Client: My binder covers a patch of strands and loops on a DUF1849 domain-containing protein from Roseobacteraceae, where a tryptophan and two histidines lie among charged side chains.

The target is: MLKTVLSALFILTAQAAAADYATIKSVRATQKGGLWSFTVTISHEDRGWEHFSDAWRVVDKTGKQIAIRELIHPHVDEQPLTRSLSGIDLPDNMKEVGIQVRDTVGGWNPEIKRVPLK

My starting minibinder is: MKFTEEEKEKLKEIIALIAKDLAGPDKELSKEELKRFHELAAGIPIEVLKRINNNLSKAWSKGRKEGDLEKFYQEVIKNPELFI

Here is the predicted structure of the unmutated complex.
């Protein structure tokens, strides 16, 4: 980002975008037939194709992506936005996951929402 | 405004995919549908995608207020060209 690769020209753009991370409002984890489903509600000021929340993901304790839910297009009027991802096979001994949300300009919100599995 | 027949078919296809995602709780796009969405979107000018998104959002808002997103979805897939 700014510190490493950007010229002065990018500073203003990056700062404005980085200040507008998508946030997670709630997560519900359910299990059926040994497979997990997640219903995630996010909030973001989607502005259109130039800037919108385009994914959320499930990560393990090390931050490694287990599954991703693409949001594929802007949802300017549908905020907060609730979507589900199903059919996720998780190790039986996994006690929690993290949920992270992405937007097209700022990237992954560095805050990870921890979600117990049970 | 000035789309070839081939371009119109691609636009109709992506409109149906976006409408499916908008139609609510049970309509999760498959891996194949997501791949197809990305293939189509890469070939569509951003201004056209903006217009499609705006047109679908208006219809979605009406369906939401009426409590019938399935009706919204069926109306879109019946005549997707109306949302270009």
């Amino acid at each position: 980002m700014l510190k490493t690769v950007l010229s002065a020209l990018f500073i203003l753009t990056a700062q404005a975008a980085a200040a507008d991370y998508a946030t997670i409002k709630s997560v519900r984890a359910t299990q059926k037939g040994g497979l997990w489903s997640f219903t995630v509600t996010i909030s973001h000021e989607d502005r259109g194709w130039e800037h919108f929340s385009d994914a959320w993901r499930v990560v393990d304790k090390t931050g490694k992506q287990i599954a991703i839910r693409e949001l594929i297009h802007p949802h300017v009027d549908e905020q907060p936005l609730t979507r589900s991802l199903s059919g996720i096979d998780l190790p039986d001994n996994m006690k929690e996951v993290g949920i992270q949300v992405r937007d097209t300009v700022g990237g992954w919100n560095p805050e990870i929402k921890r979600v117990p599995l049970k | 405004m000035k789309f070839t027949e081939e371009e119109k078919e691609k636009l109709k296809e992506i409109i149906a995919l976006i409408a499916k995602d908008l139609a609510g709780p049970d309509k999760e796009l498959s891996k194949e549908e997501l791949k197809r969405f990305h293939e189509l979107a890469a070939g569509i000018p951003i201004e056209v995608l903006k217009r499609i998104n705006n047109n679908l959002s208006k219809a979605w808002s009406k369906g939401r207020k009426e409590g019938d997103l399935e009706k919204f979805y069926q109306e879109v897939i019946k005549n997707p060209e109306l949302f270009i």

Consultant: The binder's first helix meets target R69, H73 and R83, its second lies by E70 and I72, and its third runs from W49 to E78. All structures and binding effects here are predictions and may be mistaken.

Client: Would ordering I46V give me a better binder than I have now?

Consultant: No, an equivalent one is predicted. In helix 3, valine touches target W49 as isoleucine does, so the missing carbon seems dispensable. The start remains the parent sequence, on which each step builds until something beats it.

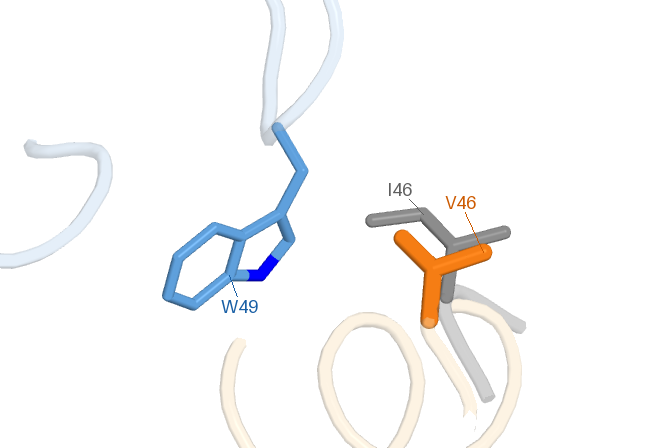
I46V beside target W49, with the old side chain gray, the new one orange and the target blue. Each close-up shows one of several predicted models, with close polar atoms joined by dashes; the text follows the consensus of the predictions, so the two can differ.

Client: Is H38R/S57Q a gain-of-affinity pair?

Consultant: No, it reduces predicted affinity. In helix 2, R38 replaces a hydrogen bond to target E70 with a salt bridge. In helix 3, Q57 loses serine's hydrogen bond to target D77 and only grazes P74. Either substitution could be responsible.

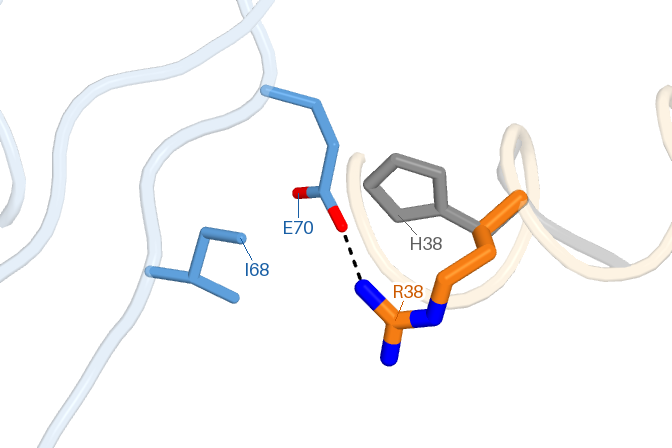
H38R near target I68 and E70, with the old binder overlaid on the new pose.

Client: True or false: relative to the parent sequence, D21W/F37Y/L49A would favor binding.

Consultant: False; it is expected to disfavor binding strongly. Binder D21 normally pairs with target R69 and R83, while F37 and L49 lean against target W49. The variant cannot be placed reliably, so its contacts offer no explanation.

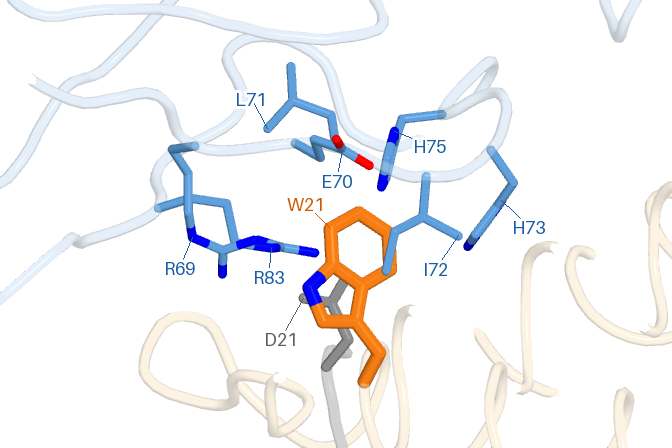
D21W among target R69, E70, L71, I72, H73, H75 and R83.

Client: Does N53L reduce the binder's affinity?

Consultant: No, computed affinity increases. This helix 3 position trades a hydrogen bond to target H73 for packing against W49, H73 and P74, whose rings probably suit a nonpolar neighbor. N53L joins the parent sequence.

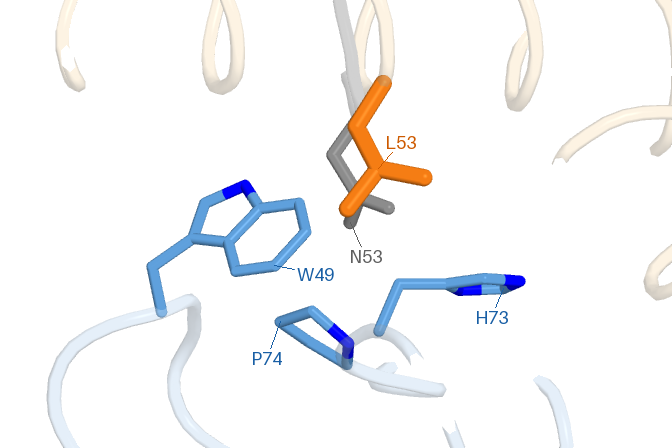
N53L beside target W49, H73 and P74.

Client: Could I46E/L53N give the binder a tighter hold?

Consultant: No, a much looser hold is predicted. N53 recovers its bond to target H73 but loses P74, reversing the previous step. Binder E46 also gives up contact with target W49, plausibly because a carboxylate suits that ring poorly.

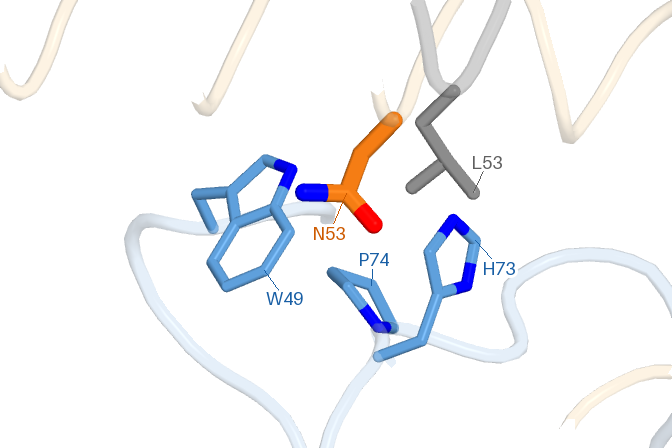
L53N beside target W49, H73 and P74.

Client: Would ordering E28S get me a better binder?

Consultant: No, a far worse one, by prediction. From a binder loop, glutamate reaches a target strand, resting against L85 and hydrogen-bonding to S86. Serine appears too short for that and merely brushes R69 and S84.

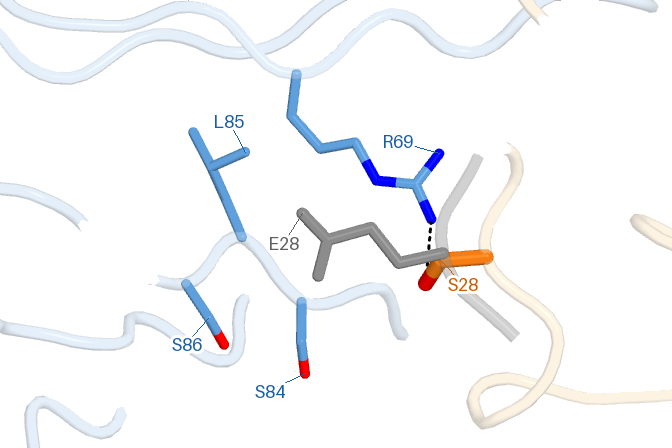
E28S near target R69, S84, L85 and S86.

Client: Is D21M a gain-of-affinity substitution?

Consultant: No, modelled affinity falls sharply. The helix 1 aspartate forms salt bridges with target R69 and R83 and hydrogen bonds with H73 and H75. Methionine loses these, bonding to the arginines only through backbone, and the binder shifts. That pocket apparently needs a compact negative charge.

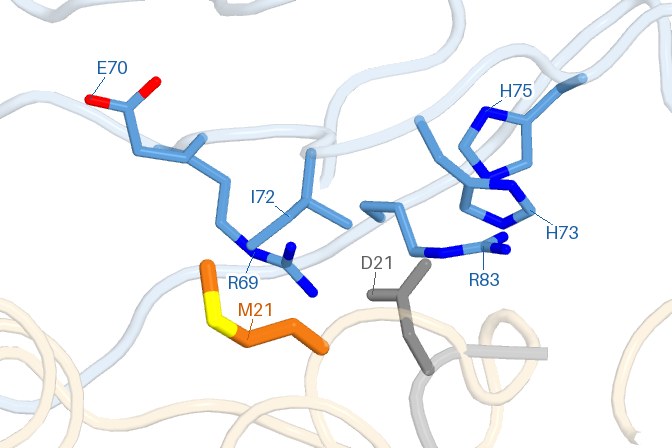
D21M among target R69, E70, I72, H73, H75 and R83.

Client: True or false: L22I would favor binding.

Consultant: False; it is predicted to disfavor binding. Either side chain touches target H73 from helix 1, but with isoleucine, binder I18 loses its contact with H73 and D21 its hydrogen bond to it. Branching nearer the backbone may disturb these neighbors.

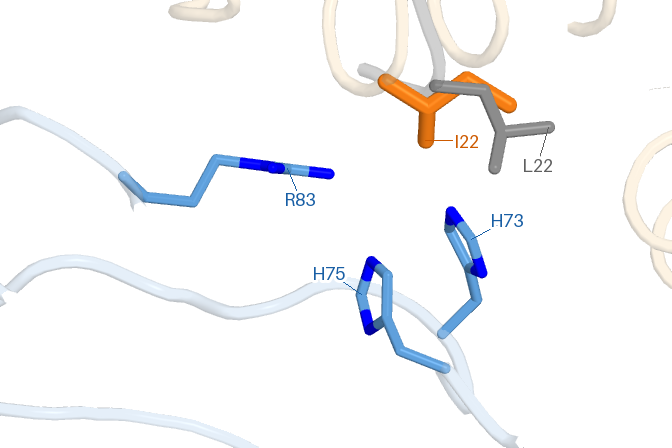
L22I near target H73, H75 and R83.

Client: Does F37Q reduce affinity for the target?

Consultant: Yes, predicted affinity decreases. Glutamine in helix 2 still touches target I72 and adds a hydrogen bond to its backbone, while binder E28 slips off target L85. The new bond seemingly cannot repay the loss of the aromatic ring.

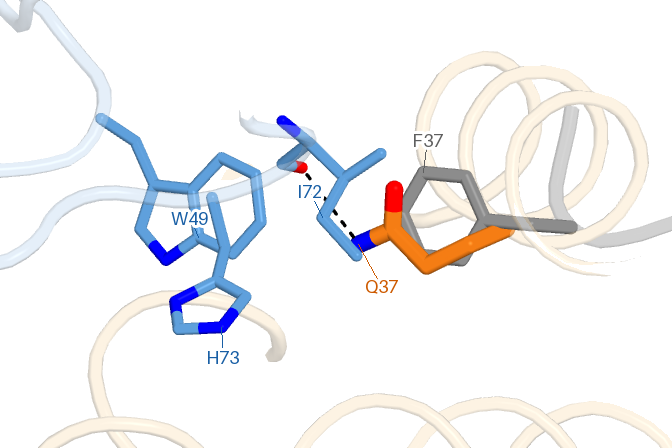
F37Q beside target W49, I72 and H73.

Client: Could G63A tighten the hold?

Consultant: Yes, a tighter hold is expected. Neither residue makes lasting contact with the target, so contacts don't explain it. Alanine favors helices more than glycine does and may steady helix 3. The parent sequence takes G63A.

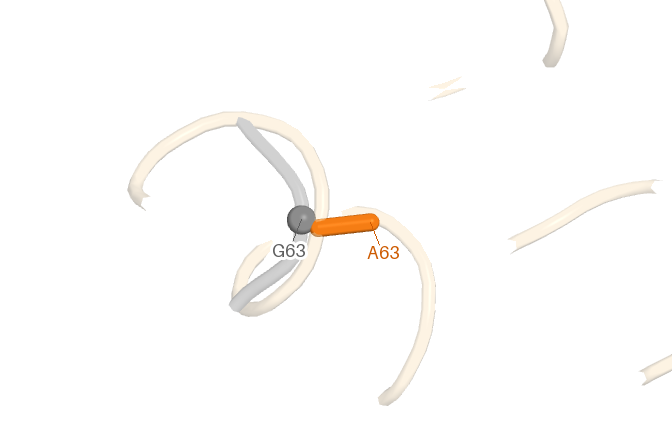
G63A, with no target residue near enough to draw.

Client: Would I get a better binder by ordering I44T/I46L/P80A?

Consultant: Yes, a better one is predicted, and all three carry forward. L46 stays against target W49, and binder F37 regains contact with that ring. Loop positions 44 and 80 have no stable target contact before or after. No single substitution can take the credit.

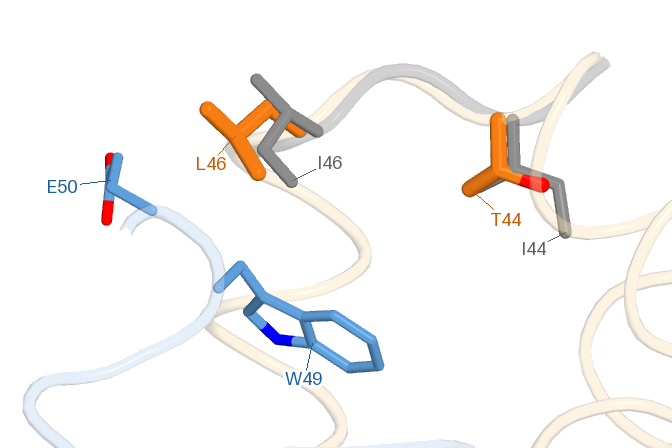
I46L and I44T with target W49 and E50.

Client: Does L34Y count as a gain in affinity?

Consultant: No, it lowers computed affinity. In helix 2, tyrosine keeps leucine's contact with target E70, reaches I72 and hydrogen-bonds to R69, but binder L53 parts from target H73. The larger ring may gain locally at the expense of the fit elsewhere.

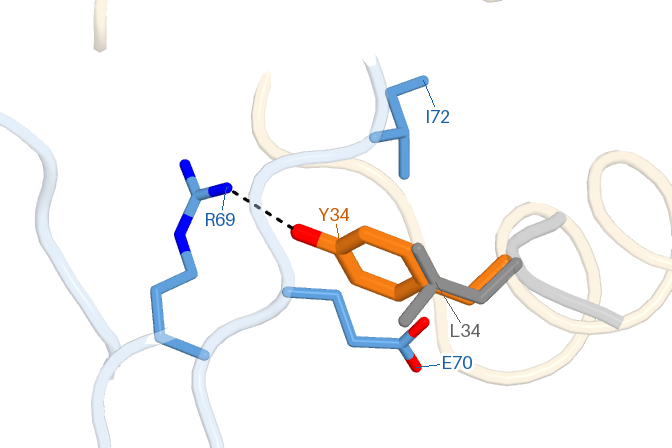
L34Y beside target R69, E70 and I72.

Client: True or false: compared with the parent sequence, F37Y/A41K would favor binding.

Consultant: True, as modelled, and both helix 2 substitutions are kept. Y37 leaves target W49 but stays against I72 and hydrogen-bonds to its backbone. K41 lies along target W49, which alanine does not steadily reach. Unlike glutamine, tyrosine offers that bond while retaining a ring, which may help, though the two changes are not separated.

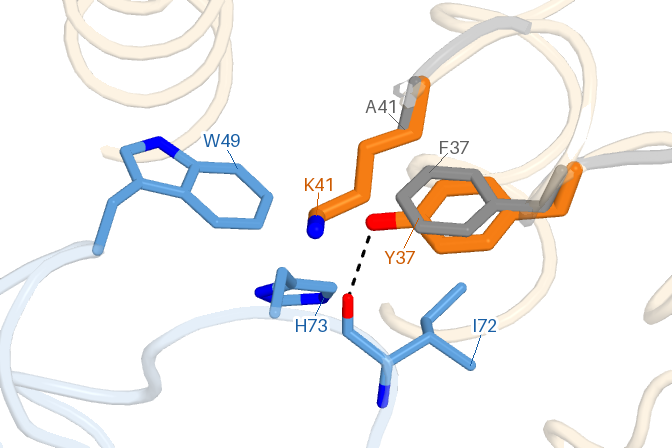
F37Y and A41K with target W49, I72 and H73.

Client: Does E28V/L53K reduce the binder's affinity?

Consultant: Yes, predicted affinity drops steeply. V28 loses target L85 and S86, as serine does. K53 keeps leucine's neighbors and bonds to the backbone of target P74, but brings a charge among the rings. The E28S step suggests that losing the glutamate could explain much of this.

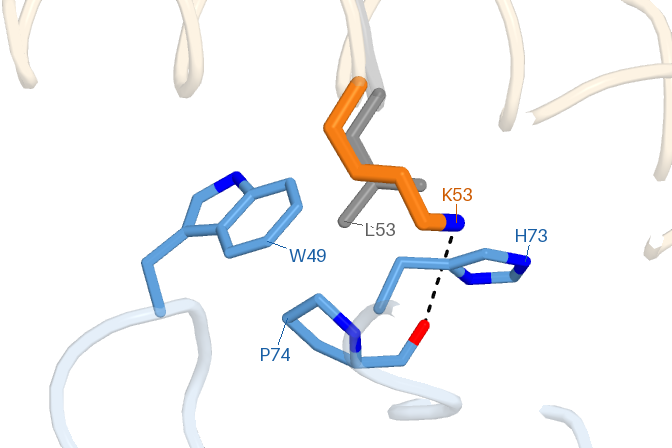
L53K beside target W49, H73 and P74.

Client: Could I18T give a tighter hold on the target?

Consultant: No, the computed hold is looser. Threonine in helix 1 still meets target H73, but binder D21 loses its packing with H73 and its hydrogen bond to H75. The bulkier isoleucine may help seat that region.

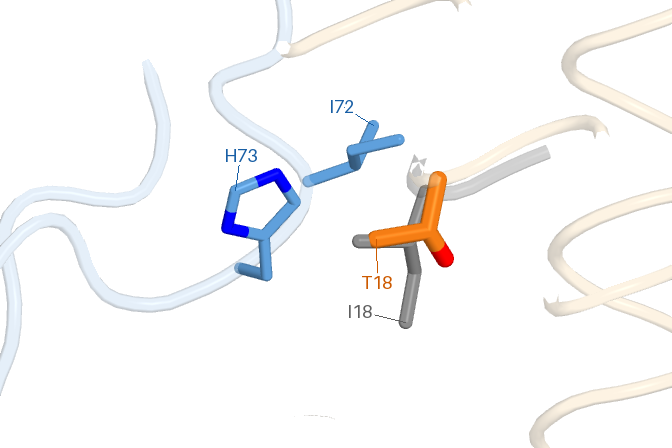
I18T near target I72 and H73.

Client: Would ordering Y37M/K41F/L53K improve on what I have?

Consultant: No, a far worse binder is predicted. M37 loses the bond to target I72's backbone, and K53 leaves target W49, though it bonds to P74's backbone. F41 touches target W49, I72 and H73, yet binder I18 and D21 lose packing. Both steps containing L53K fare badly, but neither isolates it.

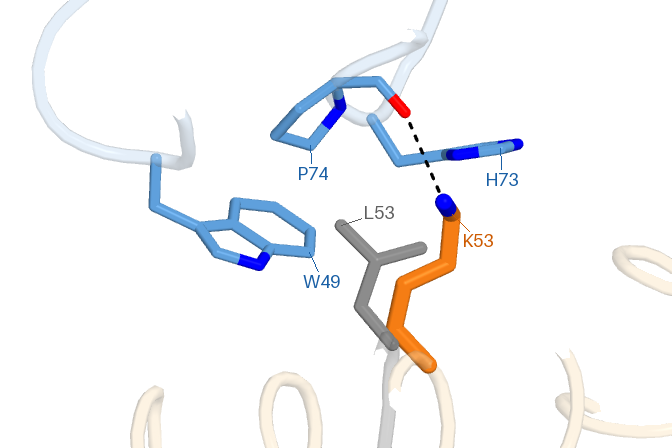
L53K with target W49, H73 and P74.

Client: Which design comes out best overall?

Consultant: The one carrying F37Y/A41K/I44T/I46L/N53L/G63A/P80A. It is predicted to bind far better than the start, with a confidently modelled interface.

Its sequence is: MKFTEEEKEKLKEIIALIAKDLAGPDKELSKEELKRYHELKAGTPLEVLKRILNNLSKAWSKARKEGDLEKFYQEVIKNAELFI

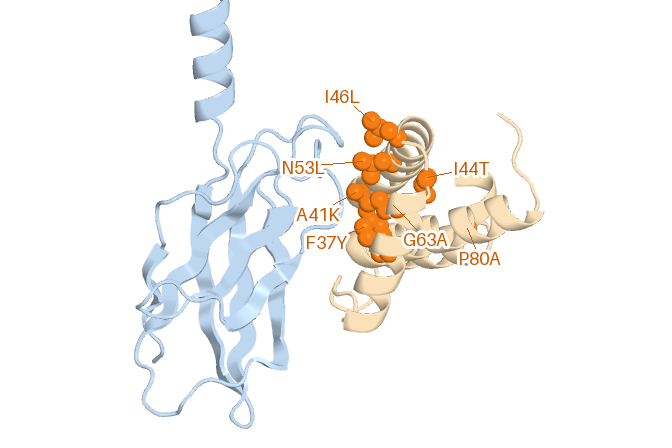
The final complex, with the target pale blue, the binder pale orange and side chains that differ from the start as orange spheres.

Client: What does this target want from a binder?

Consultant: The predictions favor two acidic anchors: binder D21 among target R69, R83, H73 and H75, and binder E28 reaching target L85 and S86. They also favor nonpolar side chains around the target's rings, with I18 and L22 at H73, L53 between W49, H73 and P74, and an aliphatic residue at binder position 46 beside W49. Position 37 does best with an aromatic ring against target I72, particularly tyrosine together with K41, and alanine is preferred to glycine at 63.

They argue against removing either acid, enlarging L34 to tyrosine, swapping L22 for isoleucine, or putting polar side chains at 18 or 53. On this surface, an extra hydrogen bond does not reliably make up for lost packing.